Mutating a minibinder against a bacterial aldehyde-activating protein

Target, the aldehyde-activating protein: MTKAYSGSCHCGSVRFKAEVDLAQGTSRCNCSICTKSRFWKAVIASDAFTLTAGEDQIGQYRFGSETIIHCFCTRCGVKPFGRVEMGEHGSFVAINVACLDQLSPEDFSALPIAYENGREDDWDNAPIPTAYL

Starting binder: GEEEEDEEEEEEREERELILFIPRLFFQYPEHMDSKFRDQKLSPKERKEELEKFFRKMFKKALRYFKKYKNLQLAKDFAKDFLNR

Predicted structure:
């Protein structure tokens, strides 16, 4: 069921709201950007995402094809979300599930996680190991 | 009838899930996507354009596949298989 959540970076300068069904799944990937930024993702359409504070405190990072905008708080360094534009197919936001403010440790632990092997471009097999993701 | 309307509502829900599934594959840094364009001597702008074309094609084909077979898991598998090409 889709629910409304509030999320934030660590210092609170960047805040957002997101309508998401976390039971549909989240993901963690072993590729370098996801590993280094600790990007535990849930993807939503951009119209389900609202930045409620801190637009001027958001740094943007792009690399490679520069299609994805990785957004981080310039004050504390935490990455609360990333953005992508898909032209006529729409705009999307991947929120960092770790940045959601309404979840207990038990709630976080119960979320379904798909582990993905982006490092090797292997979409058929989950990576091994996954404990560090 | 009401049965047909219920099936249409379920299909619409599944289609929305597929539409969110495809960009989820994007937010990773897939070696596949970089390797597809690595040797083409493309500028960053040209690489972005080619990647966007690739994903538009994947969206279009995965959605068409879903509409034809009415099976969400098969359409998700098709999208992942598209990346493995």
């Amino acid at each position: 069921m889709t629910k409304a959540y509030s999320g934030s970076c660590h210092c609170g300068s960047v805040r957002f709201k997101a309508e998401v069904d976390l039971a549909q799944g989240t993901s963690r990937c072993n590729c370098s950007i996801c590993t280094k930024s600790r990007f535990w993702k849930a993807v939503i359409a951009s119209d389900a995402f609202t930045l409620t504070a801190g637009e001027d405190q958001i740094g943007q990072y792009r690399f490679g094809s520069e299609t994805i905008i990785h957004c981080f708080c310039t004050r504390c360094g935490v990455k609360p979300f990333g953005r992508v534009e898909m032209g006529e197919h729409g705009s999307f936001v991947a929120i960092n599930v770790a940045c959601l403010d309404q979840l207990s440790p038990e709630d976080f632990s119960a979320l379904p996680i798909a582990y993905e092997n982006g490092r090797e471009d292997d979409w058929d097999n989950a990576p091994i190991p996954t404990a560090y993701l | 009838g009401e049965e047909e309307e219920d099936e249409e509502e379920e299909e619409e829900r599944e289609e929305r899930e597929l539409i969110l599934f495809i960009p989820r594959l994007f937010f990773q840094y897939p070696e596949h996507m970089d390797s597809k364009f690595r040797d083409q001597k493309l500028s960053p702008k040209e690489r972005k354009e080619e990647l966007e074309k690739f994903f538009r094609k994947m969206f279009k084909k995965a959605l068409r596949y879903f509409k034809k077979y009415k099976n969400l898991q098969l359409a998700k598998d098709f999208a992942k298989d598209f990346l493995n090409r």

All structures and effects on binding here are computed, reflecting how a structure prediction model judges the interface, and none is measured.

1. The first mutant is P30I, replacing a proline in the binder's first helix that rests against target W123. It is predicted to bind much more tightly than the start and becomes the running best. The pose shifts: I30 meets target T67, I68 and M86, while binder Y29 takes over at W123. Isoleucine probably helps by offering more nonpolar surface and by restoring the helical backbone hydrogen bond that proline cannot donate.

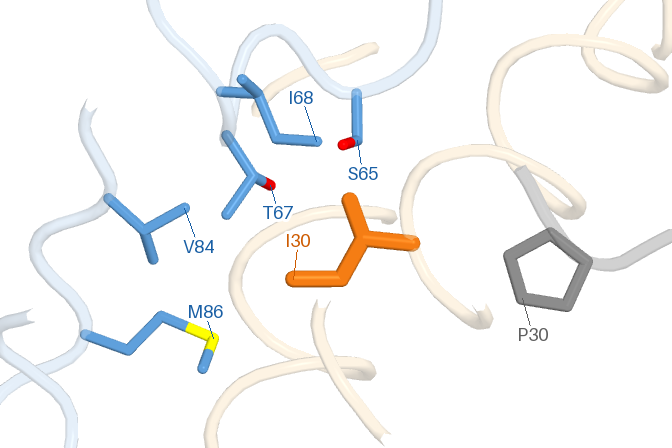
P30I near target T67, I68 and M86, with the old binder laid onto the new pose, the old side chain gray, the new one orange and target residues blue. Dashes in these pictures mark polar contacts in a single prediction; the text follows the consensus of the predictions, so the two can differ.

2. Next comes L25F+P44R+R47N+K80Y. Binder L25 and K80 graze target W123, while P44 and R47, in the second helix, lean on target S65. Binding is predicted to be much weaker. The model cannot place this binder reliably, so there are no contacts to explain the loss.

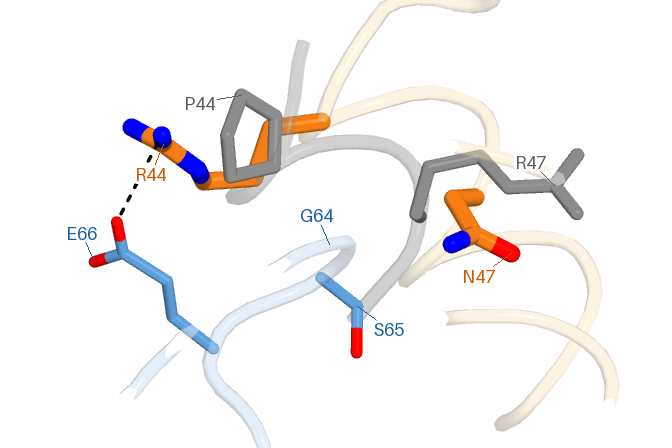
P44R and R47N near target G64, S65 and E66.

3. In F27M+Q28S+S35E+K80R, binder F27 starts in a mostly nonpolar patch including target V43, I68, V84, F92 and A94. Binder Q28 and S35 hydrogen-bond to target S27 and S32 respectively, and K80 brushes target W123. This mutant is predicted to bind more tightly and takes over as the running best. M27 covers less of the patch, S28 hydrogen-bonds to target K41 and E116, and E35 and R80 bond to the backbone at target S32 and W123. Smaller side chains at 27 and 28 may seat the helix better, but no mutation is tested alone.

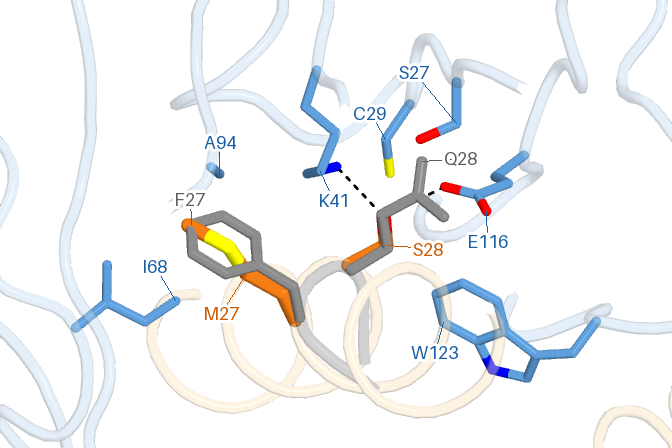
F27M and Q28S among target S27, C29, K41, I68, A94, E116 and W123.

4. P44V changes the binder proline lying against target S65 and E66. Predicted binding is about the same, so the running best stands. Valine keeps both neighbours, suggesting that either compact nonpolar side chain will serve.

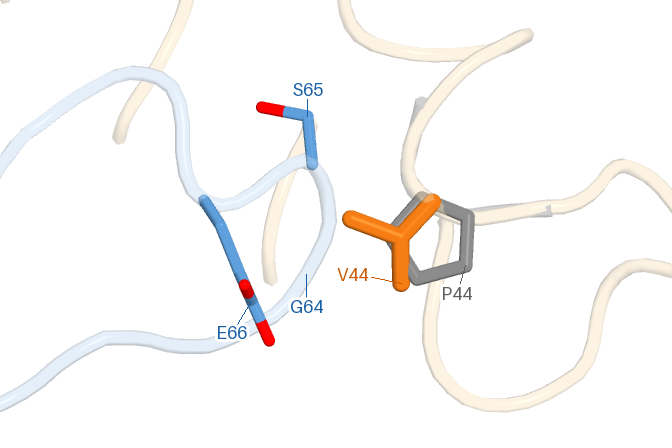
P44V beside target G64, S65 and E66.

5. R24S+L25M+D34N+R56M follows. Binder R24 stretches across target G25 to S27, K41 and V43, hydrogen-bonding to the G25 backbone, and L25 skims target W123. Binder D34 hydrogen-bonds to target S65, and R56 forms a salt bridge with target E88. The mutant is predicted to bind more weakly. S24 gives up the G25 to S27 stretch and M56 loses the salt bridge, although N34 still holds S65. These losses, or the removal of D34's charge, could contribute.

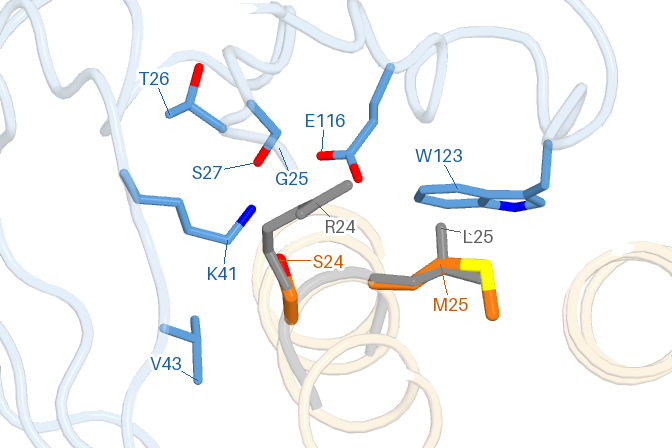
R24S and L25M near target G25 to S27, K41, V43, E116 and W123.

6. Before R13K+R24K+D34E+F55W, binder R13 just reaches target Q24, R24 spans the G25 to V43 surface, D34 bonds to target S65, and F55 lies on target M86 and H89. The prediction is for much weaker binding. K24 retains only V43 and binder L20 leaves target I44 and F92, while E34 keeps its contacts and W55 gains some. The bulkier tryptophan might displace the binder, though the cause is not isolated.

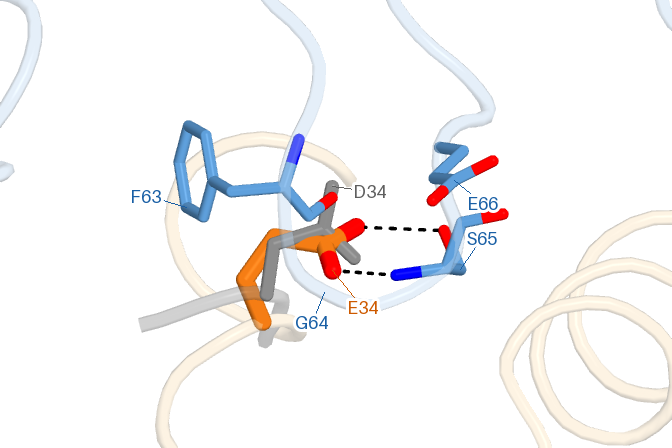
D34E against target F63, G64, S65 and E66.

7. P23A+E31N+R47I+N84S touches all three helices. Binder P23 sits on target V43 and F92, E31 forms a salt bridge with target K41, R47 meets target S65, and N84 hydrogen-bonds to target W123 and D124. Tighter binding is predicted, making this the running best. A23 stays on F92, N31 loses the salt bridge but still touches target C31 and I33, and I47 and S84 keep their partners. Binder I19 and M27 gain contact with target F92 and V84 respectively. Removing another helical proline may help, but the credit belongs to the set.

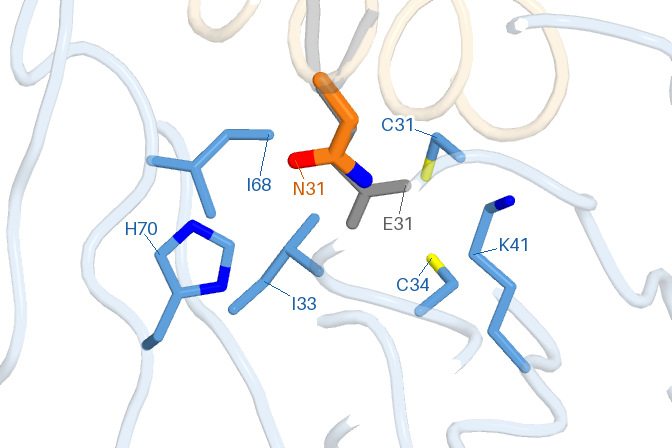
E31N among target C31, I33, C34, K41, I68 and H70.

8. In E17S+K48I+K76R+D81N, binder E17 initially touches target Q24, which K76 grazes. Binder K48 lies on target T67, and D81 makes a backbone hydrogen bond to target D124 despite their like charges. This mutant is predicted to bind much more weakly. S17 hydrogen-bonds to Q24, but the other new residues make no lasting contact, and binder P44 leaves target S65 and E66. A loosened hold on that target loop may be part of the cost.

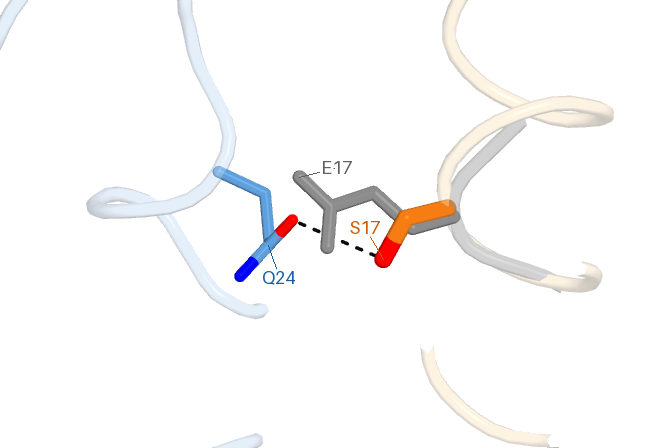
E17S beside target Q24.

9. L20S+S28I+I30Q+P44N alters binder L20 on target I44 and F92, S28 bonded to target K41 and E116, I30 on target T67 and I68, and P44 on target S65 and E66. Predicted binding is much weaker. S20 hardly reaches its patch and I28 loses the hydrogen bonds, although Q30 and N44 make new ones to the target loop. A likely reading is mismatched chemistry, with polar side chains at nonpolar sites and the reverse at 28.

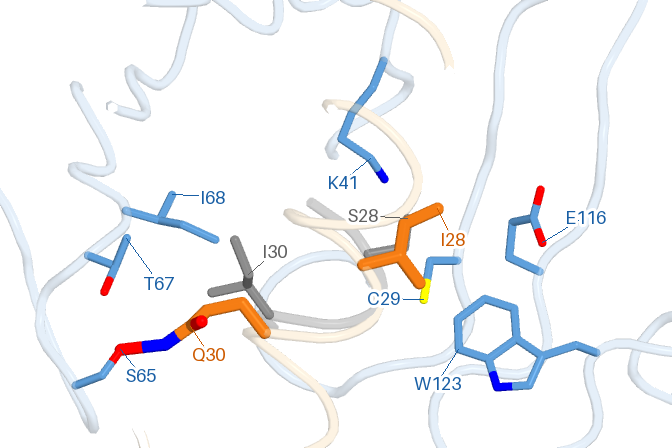
S28I and I30Q among target C29, K41, S65, T67, I68, E116 and W123.

10. H32Y replaces a binder histidine that touches target G118, D121 and W123 and hydrogen-bonds to the G118 backbone. No real change in binding is predicted, and histidine stays. Tyrosine keeps those neighbours but bonds to D121 instead, apparently an even trade between polar rings.

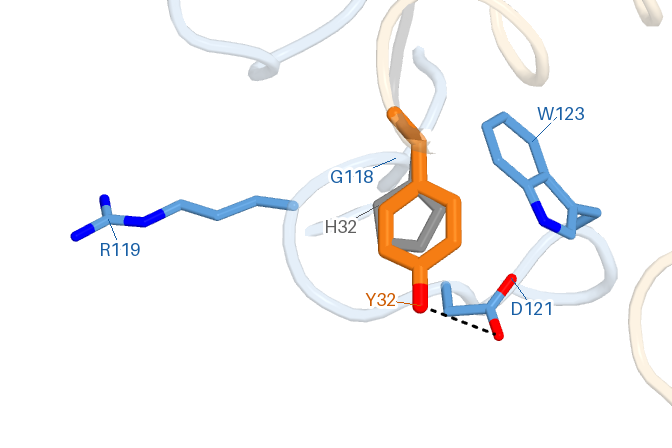
H32Y near target G118, R119, D121 and W123.

11. R80I changes a third-helix binder arginine resting on target W123. The mutant is predicted to bind about as tightly as the running best and is not kept. I80 touches target W123 and D124, so this contact seems to need a hydrocarbon surface more than a charge.

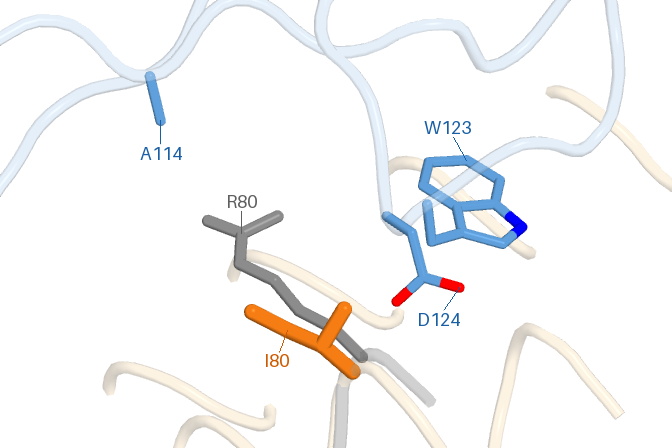
R80I near target A114, W123 and D124.

12. I19L+R24F+R80I+L83F involves binder I19 on target F92, R24 bonded to the target G25 backbone, and R80 and L83 on target W123. Much weaker binding is predicted. L19 and F83 keep their partners, F24 covers the old surface without the G25 bond, and I80 only grazes W123. Since R80I was tolerated alone, the other mutations or the combination probably account for the loss.

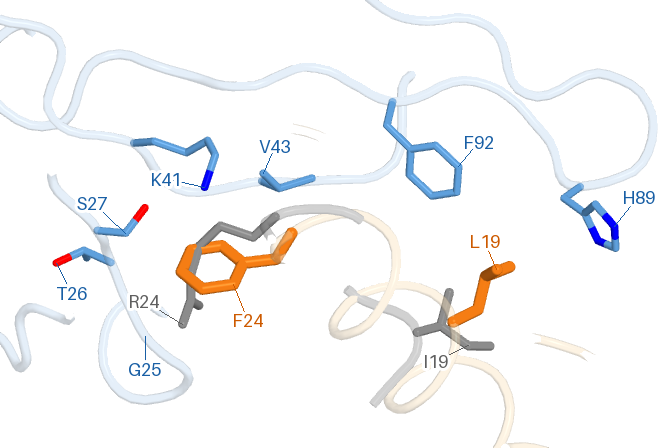
R24F and I19L near target G25 to S27, K41, V43, H89 and F92.

13. With E17Q+R24S+F55I+L83A, the starting contacts are binder E17 on target Q24, R24 along target G25 to S27, K41 and V43, F55 on target M86 and H89, and L83 on target W123. It is predicted to bind more weakly. Q17 and A83 keep their partners, S24 withdraws to K41 and V43, and I55 only skims M86. Smaller side chains may bury too little surface, though which matters is unclear.

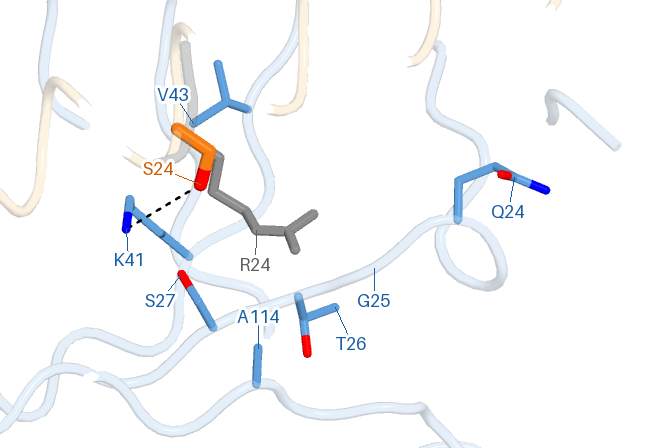
R24S near target Q24 to S27, K41, V43 and A114.

14. R24Q+Y29Q+I30K+H32S is confined to the first helix. Binder R24 bonds to target G25, Y29 and H32 lie against target W123, and I30 covers target T67 and I68. The model predicts much weaker binding. All the new residues hydrogen-bond to the target, including K30 to S65 and T67, but S32 leaves W123. Polar bonds, which compete with water, probably cannot repay the loss of rings and nonpolar packing.

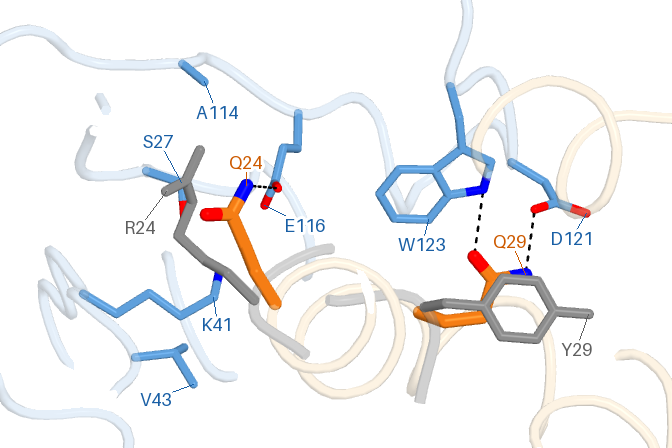
R24Q and Y29Q near target S27, K41, V43, A114, E116, D121 and W123.

15. In E4G+R24S+F55I+R56D, binder E4 has no stable target contact, R24 lies along target G25 to S27, F55 covers target M86 and H89, and R56 touches H89. Predicted binding is essentially unchanged, and the running best remains. S24 hydrogen-bonds to target K41, I55 holds M86, and D56 bonds to H89 despite approaching the like charge of target E88. R24S and F55I are thus tolerated here, suggesting that mutant 13 suffered from E17Q or L83A, or that R56D compensates.

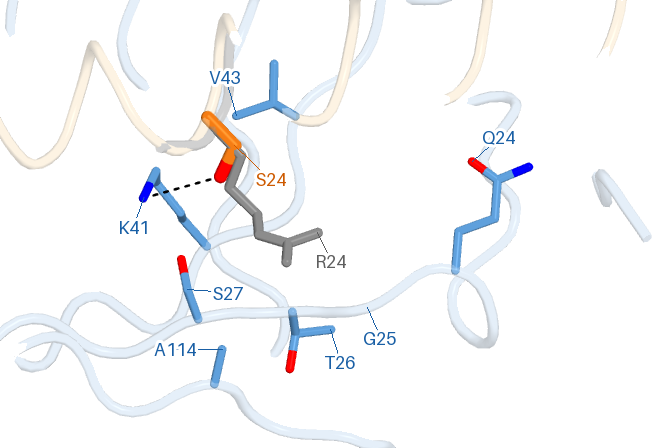
R24S near target Q24 to S27, K41, V43 and A114.

16. R24S+F55I+R56D+D81S repeats those changes at binder 24, 55 and 56 and also replaces D81, whose backbone bonds to target D124. Binding is again predicted to match the running best, which is retained. The shared mutations make the same contacts as before, while S81 removes the like-charge pairing and adds a hydrogen bond to D124. The lack of a gain suggests that this repulsion costs little.

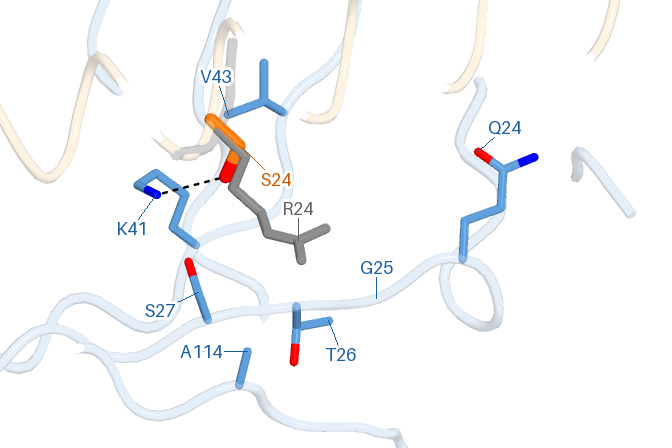
R24S beside target Q24 to S27, K41, V43 and A114.

17. R24F alone replaces the binder arginine spanning target G25 to S27, K41 and V43. This mutant is predicted to bind more weakly. F24 covers the same residues and bonds to K41 through its backbone, but the G25 bond disappears, as do binder contacts from L25 to target W123 and S28 to target C29. Because serine can be tolerated without the G25 bond, the likelier problem is a rigid nonpolar ring on a largely polar surface.

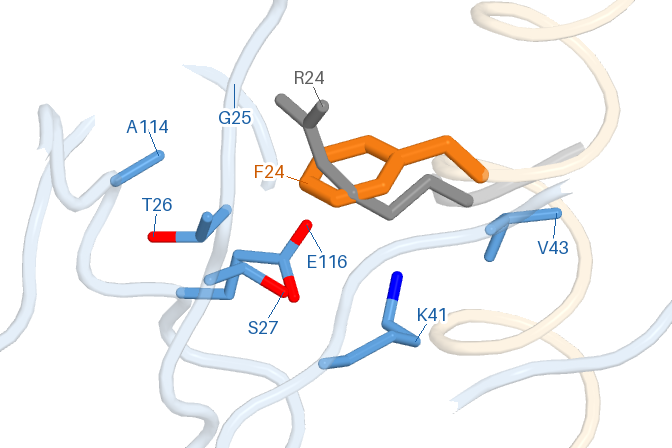
R24F against target G25 to S27, K41, V43, A114 and E116.

The best design overall is mutant 7, which carries P30I, F27M+Q28S+S35E+K80R and P23A+E31N+R47I+N84S. It has a confidently modelled interface and is predicted to bind much more tightly than the start.

Final binder: GEEEEDEEEEEEREERELILFIARLFMSYINHMDEKFRDQKLSPKEIKEELEKFFRKMFKKALRYFKKYKNLQLAKDFARDFLSR

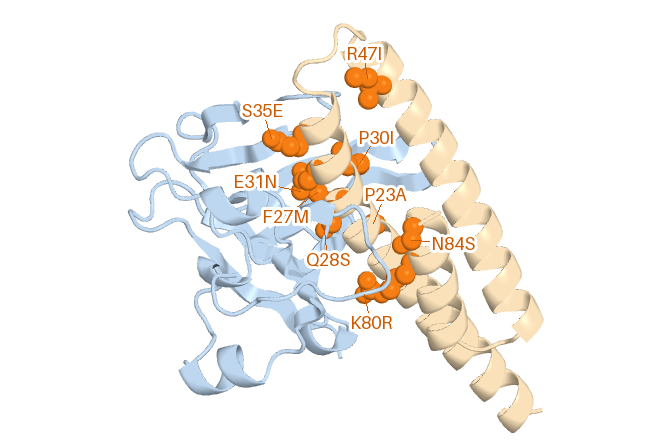
The final complex, with the target pale blue, the binder pale orange and side chains that differ from the start as orange spheres.

The predictions favor a binder whose first helix carries most of the interface. The clearest preference is isoleucine over proline at binder 30, against target T67 and I68. Evidence from combined mutations also favors nonpolar side chains at binder 19, 20 and 23 near target F92, methionine at 27 on target I68, V84 and A94, and a small hydrogen-bonding residue at 28 for target K41 and E116. The best design surrounds target W123 with binder Y29, H32, R80 and L83, holds the target S65 loop with D34, and covers target M86 and H89 with F55, though these are not individually shown to be essential.

Binder 32 accepts histidine or tyrosine, 44 proline or valine, and 80 arginine or isoleucine. Position 24 suits arginine, with serine tolerated in some combinations. The predictions argue against phenylalanine at 24 and, less directly, against polar side chains at 20 and 30, a bulky nonpolar one at 28, and giving up nonpolar packing merely to add hydrogen bonds.